Side-chain changes in a nanobody designed against leukocyte cell-derived chemotaxin 2

The target is leukocyte cell-derived chemotaxin 2: MLLWWWWCLSQGRTHQGLDIVCADGSTVYAPFDVVLNGVLTVYGNPSTAQRIINTGINLQGEGLCFKLFYVSPVQTSGLIRKGQKIGTMLPMQRTYPGITSHVHVQMCDKSDPTRYF

The starting nanobody, numbered sequentially like the target, is: QVQLVESGGGLVQAGGSLRLSCAASGFLYSNDYVHWYRQAPGKEREWVAAIGLSYGRTHYADSVKGRFTISRDNAKNTVYLQMNSLKPEDTAVYYCNVDRFGRGGSLYDYWGQGTQVTVSS

Folding the sequences together gives this model.
Amino acid sequence: MLLWWWWCLSQGRTHQGLDIVCADGSTVYAPFDVVLNGVLTVYGNPSTAQRIINTGINLQGEGLCFKLFYVSPVQTSGLIRKGQKIGTMLPMQRTYPGITSHVHVQMCDKSDPTRYF
Amino acid sequence: QVQLVESGGGLVQAGGSLRLSCAASGFLYSNDYVHWYRQAPGKEREWVAAIGLSYGRTHYADSVKGRFTISRDNAKNTVYLQMNSLKPEDTAVYYCNVDRFGRGGSLYDYWGQGTQVTVSS
């Protein structure tokens, strides 16, 4: 789990998710083989500014189901091999000027993420 | 669902300080993000600061960095905005907002009614 997203560098831990520091426009790579299972919409009622970062992706890998928020994926479905590009970090600083940009990670079933994050 | 009540606004001289509170009724989840926004008359609502409740990671708009501090008290279900070195440009209604990741990945957002901050020169 801690090897996830090493190109974006820093990580934190939660019971329900993980924020990984990642500069706007950075490439997000697969830390292991993943299957992309469709895009997701982040905000239910986005402001104009929030529409800029309103995309994420459902994925599976290593027997686990994950969601990444604020990532524009290269494809909507299918296999991506370890080390290959999953997508691009959306420009979070345009929505929240001055924010520390990050990818937000959530487990699909809301299980305790401690061992995975 | 969560209801939010902001408090602590008022009139203060330039250079002064205020501490705003955002008290949540109901349950804040560890994965929630709590934001402060502000809106001056005739202007669009502007993002000010955020705190992620999982690790307490804080974020600030460039216009307030070094002057404002966001913090939380999980036991009181309350988020604070300490505002120092206030300027007339900080005059606005300040709103608390909670972003909550729901089932299926969509966020639900909840808003308070706001508290007025007026900074006199």

All structures and binding effects described here are predicted from computer-generated interfaces, not measured.

Assuming the binder acquires S30L and G104V, its complex with the target is predicted to be far less stable. Binder S30 in CDR1 has no lasting contact, and G104 in CDR3 only grazes target K67. The mutant cannot be placed reliably on the target. Valine may restrict a loop conformation that glycine allows, but the two changes cannot be separated.

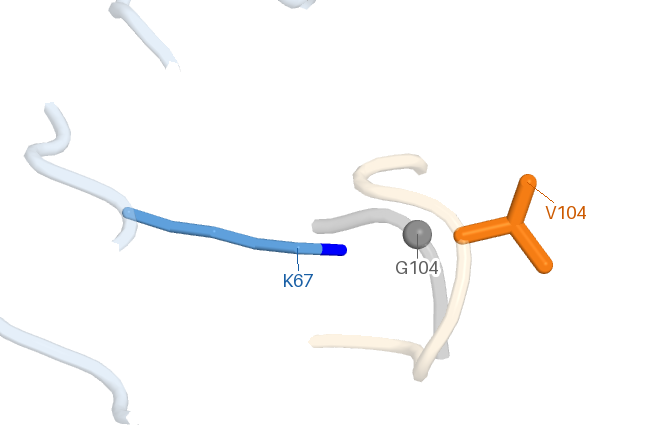
G104V near target K67, with the old side chain in gray, the new one in orange and target residues in blue. Only one of the repeated predictions is pictured each time, with dashes for its possible hydrogen bonds; the discussion ignores those that don't recur across predictions.

S54T, in CDR2, is predicted to make the binder less potent at binding than the running best, which is still the starting design. The serine has no regular partner, whereas threonine brushes target L18, and binder S106 gains a hydrogen bond to the backbone of target T41. These small gains do not explain the decline.

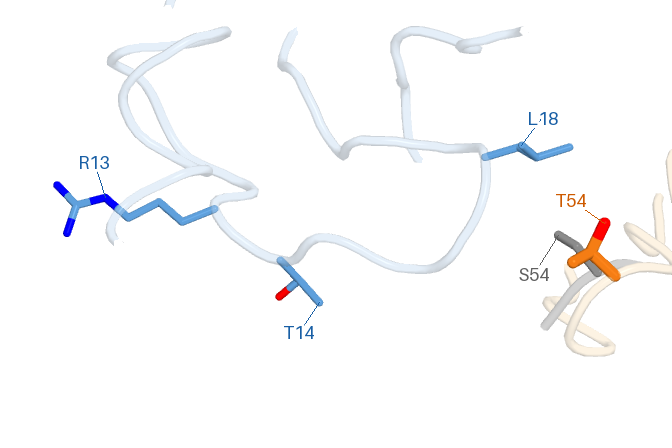
S54T with target R13, T14 and L18.

Comparing Y33E plus F101Y with the running best, predicted binding strongly favors the running best. Binder Y33 in CDR1 hydrogen-bonds to target D19 and H102, while F101 in CDR3 rests against target F69 and H104. The mutant has no dependable modelled position. Glutamate would bring a negative charge beside D19, a plausible repulsion, although the added hydroxyl at 101 may also contribute.

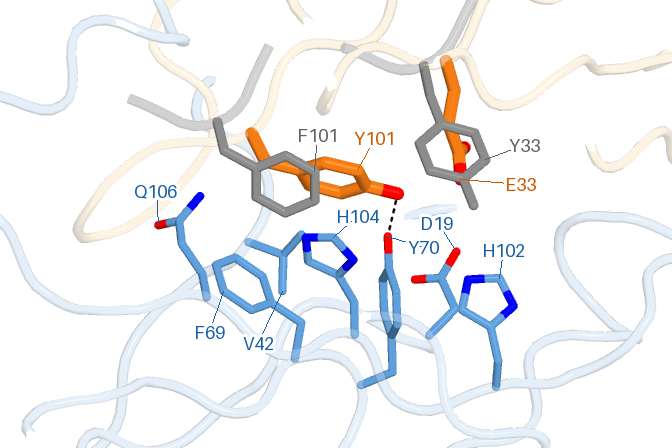
Y33E and F101Y with target D19, F69, H102 and H104.

After S106F, predicted binding is reduced. The original CDR3 serine lightly contacts target T41 and V42, and with phenylalanine the binder's placement becomes uncertain. A rigid ring with no hydrogen-bonding group may be a poor match for this stretch of the target.

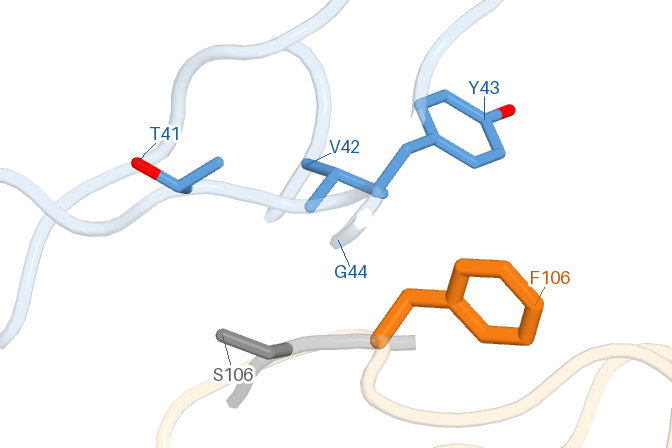
S106F beside target T41, V42, Y43 and G44.

In the mutant carrying S54E and G104I, the modelled interaction is greatly weakened. Binder S54 has no steady partner and G104 only skims target K67, and no reliable arrangement emerges once they are replaced. A branched side chain at 104 again accompanies a large loss, which suggests a need for glycine, though neither mutant isolates that change.

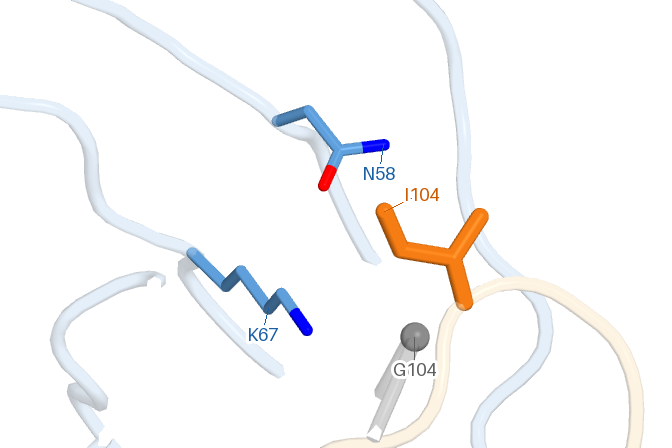
G104I with target N58 and K67.

With Y33P, predicted binding falls sharply. Proline cannot reproduce the tyrosine's hydrogen bonds to target D19 and H102, and it also constrains the binder's backbone. Either effect could explain why the mutant finds no well-defined position on the target.

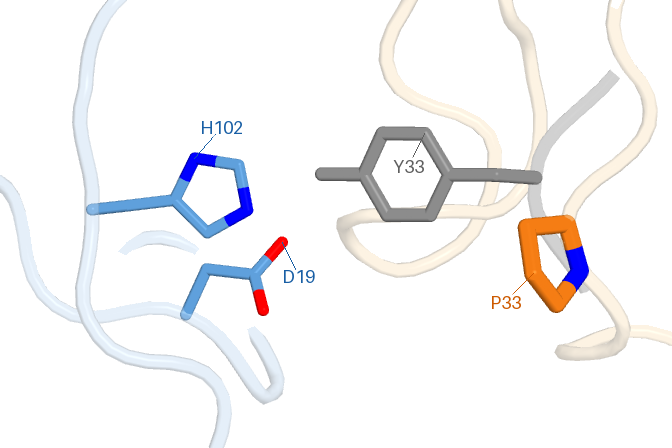
Y33P opposite target D19 and H102.

If the binder takes on N31H and Y55V, the complex is expected to be less stable. Binder N31 in CDR1 lies at the fringe of target H104 and Q106, and Y55 in CDR2 has no persistent contact. The mutant's placement is uncertain, and such sparse starting contacts do not reveal which change is responsible.

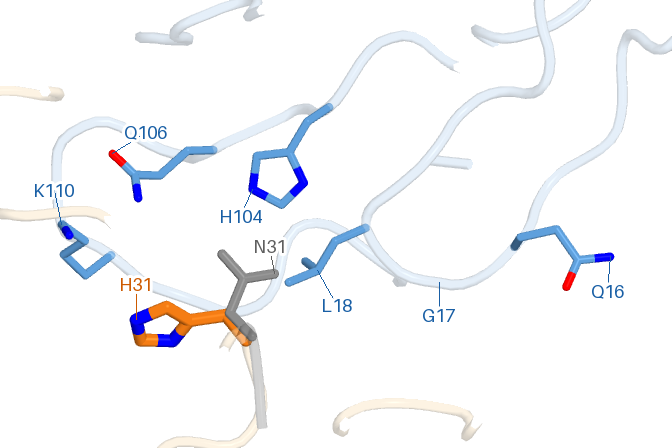
N31H near target Q16, H104 and Q106.

N31Y with S106W is predicted to leave the binder far less potent than the running best. Two small polar residues that lightly touch the target become large aromatics, and the complex can no longer be modelled reliably. Crowding is a reasonable inference, consistent with S106F, but it could arise at either site.

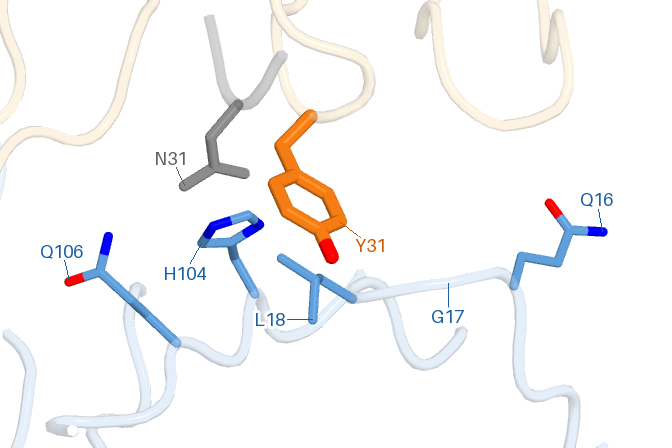
N31Y near target Q16, L18, H104 and Q106.

Between H59I and the running best, the predicted advantage lies heavily with the running best. Binder H59 in CDR2 sits against target I99 and T100 and hydrogen-bonds to the T100 backbone. Isoleucine keeps a nonpolar surface but cannot make that bond, and the mutant has no trustworthy placement. The site appears to need the histidine's polarity or flat shape.

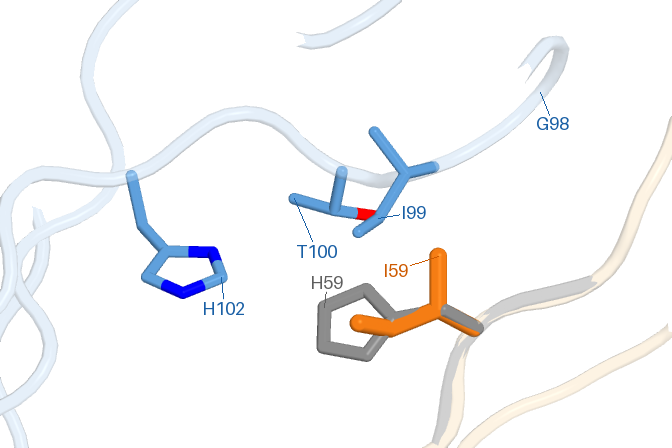
H59I laid onto the earlier design's pose, with target G98, I99, T100 and H102.

Following Y33R and D109N, predicted binding is improved. Binder R33 keeps a hydrogen bond to target H102 and forms a salt bridge with D19, complementing its negative charge. In CDR3, D109 has no steady contact, whereas N109 hydrogen-bonds to target N45, through both backbone and side chain, and to Q50. Unlike aspartate, its amide can donate as well as accept. Elsewhere, binder N31 gains a hydrogen bond to target Q16, binder S106 gains one to the target T41 backbone, and binder Y108 meets target G44. Either change may contribute, and both are carried forward in the new running best.

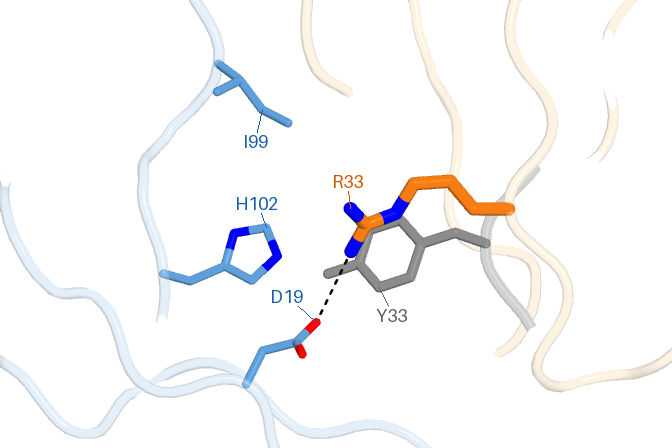
Y33R with target D19, I99 and H102.

In the N31D and N109K mutant, the computed interaction is much weaker. Both changes replace a neutral amide with a charge, putting at risk the bonds from binder N31 to target Q16 and from binder N109 to target N45 and Q50. No reliable placement remains, so the individual costs are unknown.

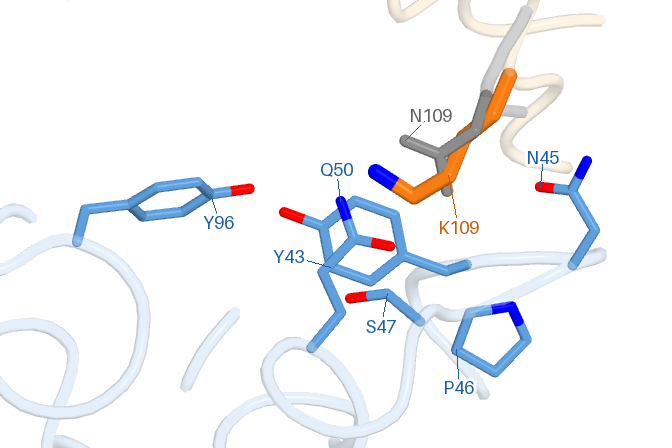
N109K laid onto the earlier design's pose, with target N45, P46, S47 and Q50.

With R57V, predicted binding goes up. The CDR2 arginine only grazes target Q11, and valine makes no lasting contact, so the contacts do not explain the gain. Removing a long, charged side chain with no good partner may help. R57V joins the running best.

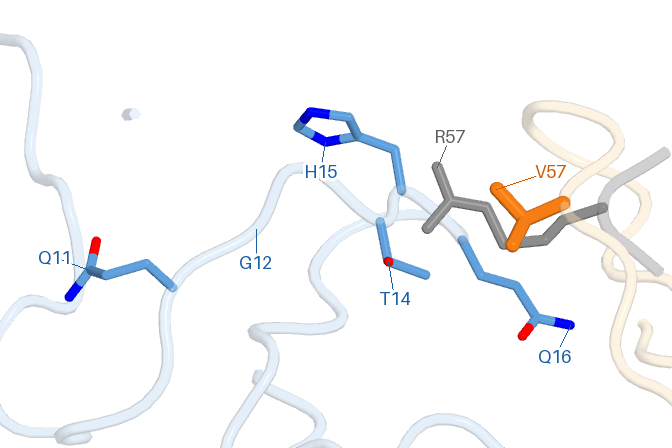
R57V near target Q11, T14 and H15.

Should the binder acquire F101L and S106Q, the complex is predicted to be more stable. Binder 101 exchanges contacts with target F69 and H104 for one with target Q106. The binder's own Q106 retains the hydrogen bond to the target T41 backbone and also lies along V42, Y43 and G44, suggesting that a flexible polar chain adds reach without giving up the bond. Although binder G104 loses a backbone hydrogen bond to target K67, the pair becomes part of the running best, with neither change creditable alone.

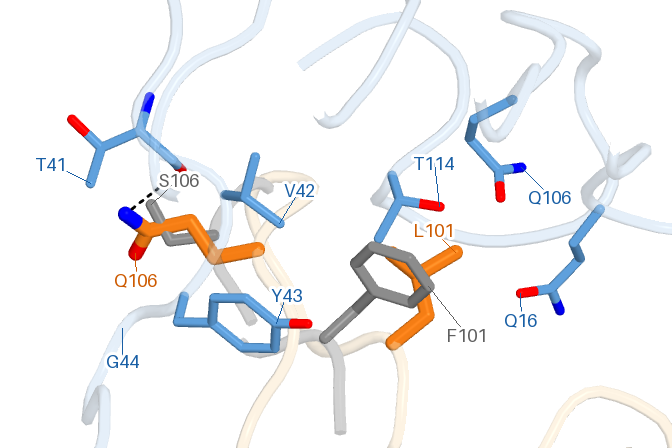
F101L and S106Q with target T41, V42, Y43, G44 and Q106.

Y55L with L107E is expected to render the binder far less potent than the running best. Binder 55 shifts its contact from target T14 to G17. In CDR3, L107 pairs its backbone with target V42 and G44 and nestles against V42, Y43 and F69, whereas glutamate loses the V42 backbone bond and the F69 contact. Binder Q106 also loses its hold on target T41, Y43 and G44, and a new bond from binder D99 to target Y43 does not compensate. A charge probably suits this nonpolar patch poorly, though Y55L may share the cost.

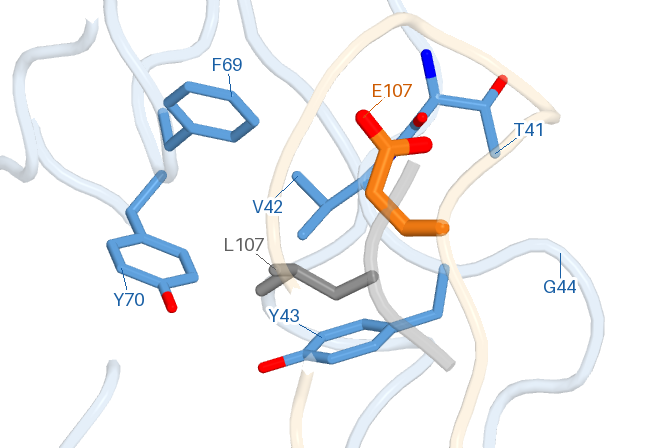
L107E with target V42, Y43, G44 and F69.

Setting Y108K plus N109D against the running best gives the running best a large predicted advantage. Binder Y108 covers target G44 and N45, but lysine finds no steady partner. Aspartate at 109 gives up the hydrogen bonds to target N45 and Q50 and merely brushes Q50. Binder Q106 loses contact with target Y43 and G44, while binder N31 picks up target L18. Together the changes appear to loosen CDR3 from this target loop.

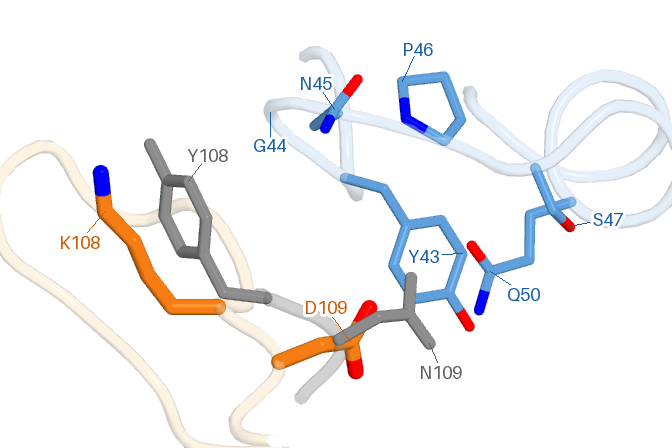
Y108K and N109D beside target G44, N45 and Q50.

After L101Y, predicted binding is greatly reduced. Tyrosine trades the leucine's contact with target Q106 for Q16, F69 and a hydrogen bond to H104, and binder G104 regains its bond to target K67. However, binder R33 loses its bond to target H102, and binder L107 loses side-chain contact with target V42 and F69. Since phenylalanine is accommodated in earlier designs, the extra hydroxyl may be what unsettles these neighbors.

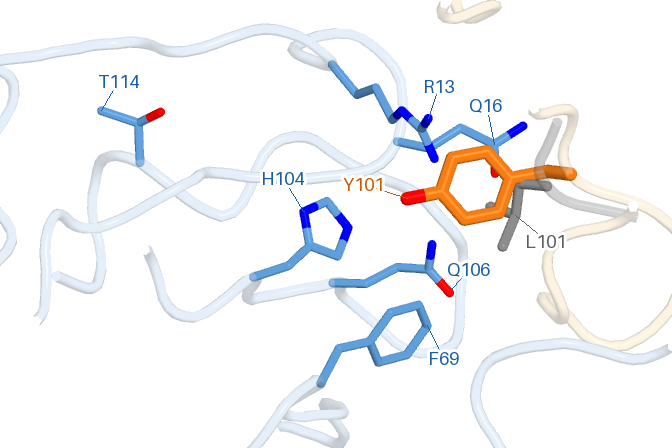
L101Y with target Q16, F69, H104 and Q106.

In the mutant with R33K and L107N, the modelled interaction is weakened. Lysine keeps the salt bridge to target D19 but not the bond to H102, suggesting that arginine's broader charged group serves both partners better. Asparagine at 107 keeps the backbone pairing and the contact with target Y43 but loses side-chain contact with V42 and F69. Binder D99 gains a bond to target Y43, yet this does not offset the combined losses.

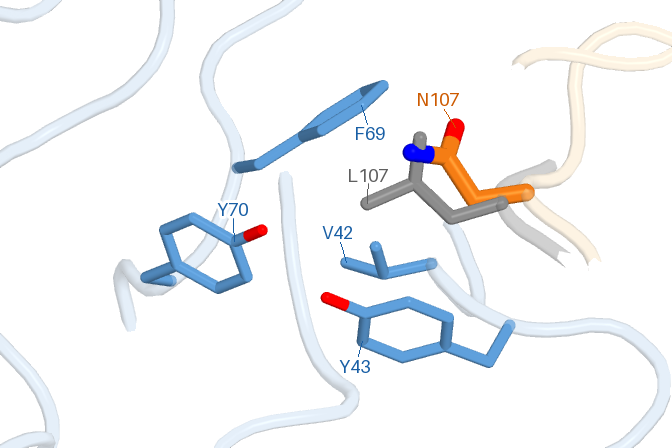
L107N with target V42, Y43, F69 and Y70.

The best design overall carries Y33R, R57V, F101L, S106Q and D109N. Its interface is modelled with confidence, and it is predicted to bind far better than the starting nanobody.

Its sequence is: QVQLVESGGGLVQAGGSLRLSCAASGFLYSNDRVHWYRQAPGKEREWVAAIGLSYGVTHYADSVKGRFTISRDNAKNTVYLQMNSLKPEDTAVYYCNVDRLGRGGQLYNYWGQGTQVTVSS

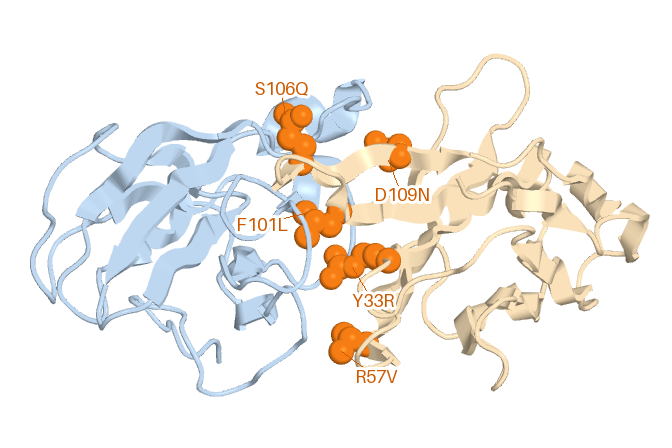
The final complex, with the target in pale blue, the binder in pale orange and side chains that differ from the start as orange spheres.

For this target, the predictions favor a binder that engages three regions. Target D19 and H102 are best served by arginine at binder 33, with the N31 amide nearby bonding to target Q16 and binder Y55 meeting target T14. Target Y96 to T100 is held by binder H35, W47, H59 and K65; only H59 is varied here, and its hydrogen-bonding ring is preferred to isoleucine. Target T41 to N45, with Q50 and F69, is met by CDR3, where the favored combination is a flexible amide at 106, nonpolar leucine at 107, an aromatic at 108 and a neutral amide at 109. Leucine at 101 and valine at 57 complete the design.

The predictions disfavor proline at binder 33, threonine at 54, tyrosine at 101 and aromatics at 106. With less certainty, because the changes come in pairs, they also disfavor an acid at 33, replacing N31, branched residues at 104, polar residues at 107 and charges at 108 or 109. A new contact appears to be of little value when it costs the established ones around it.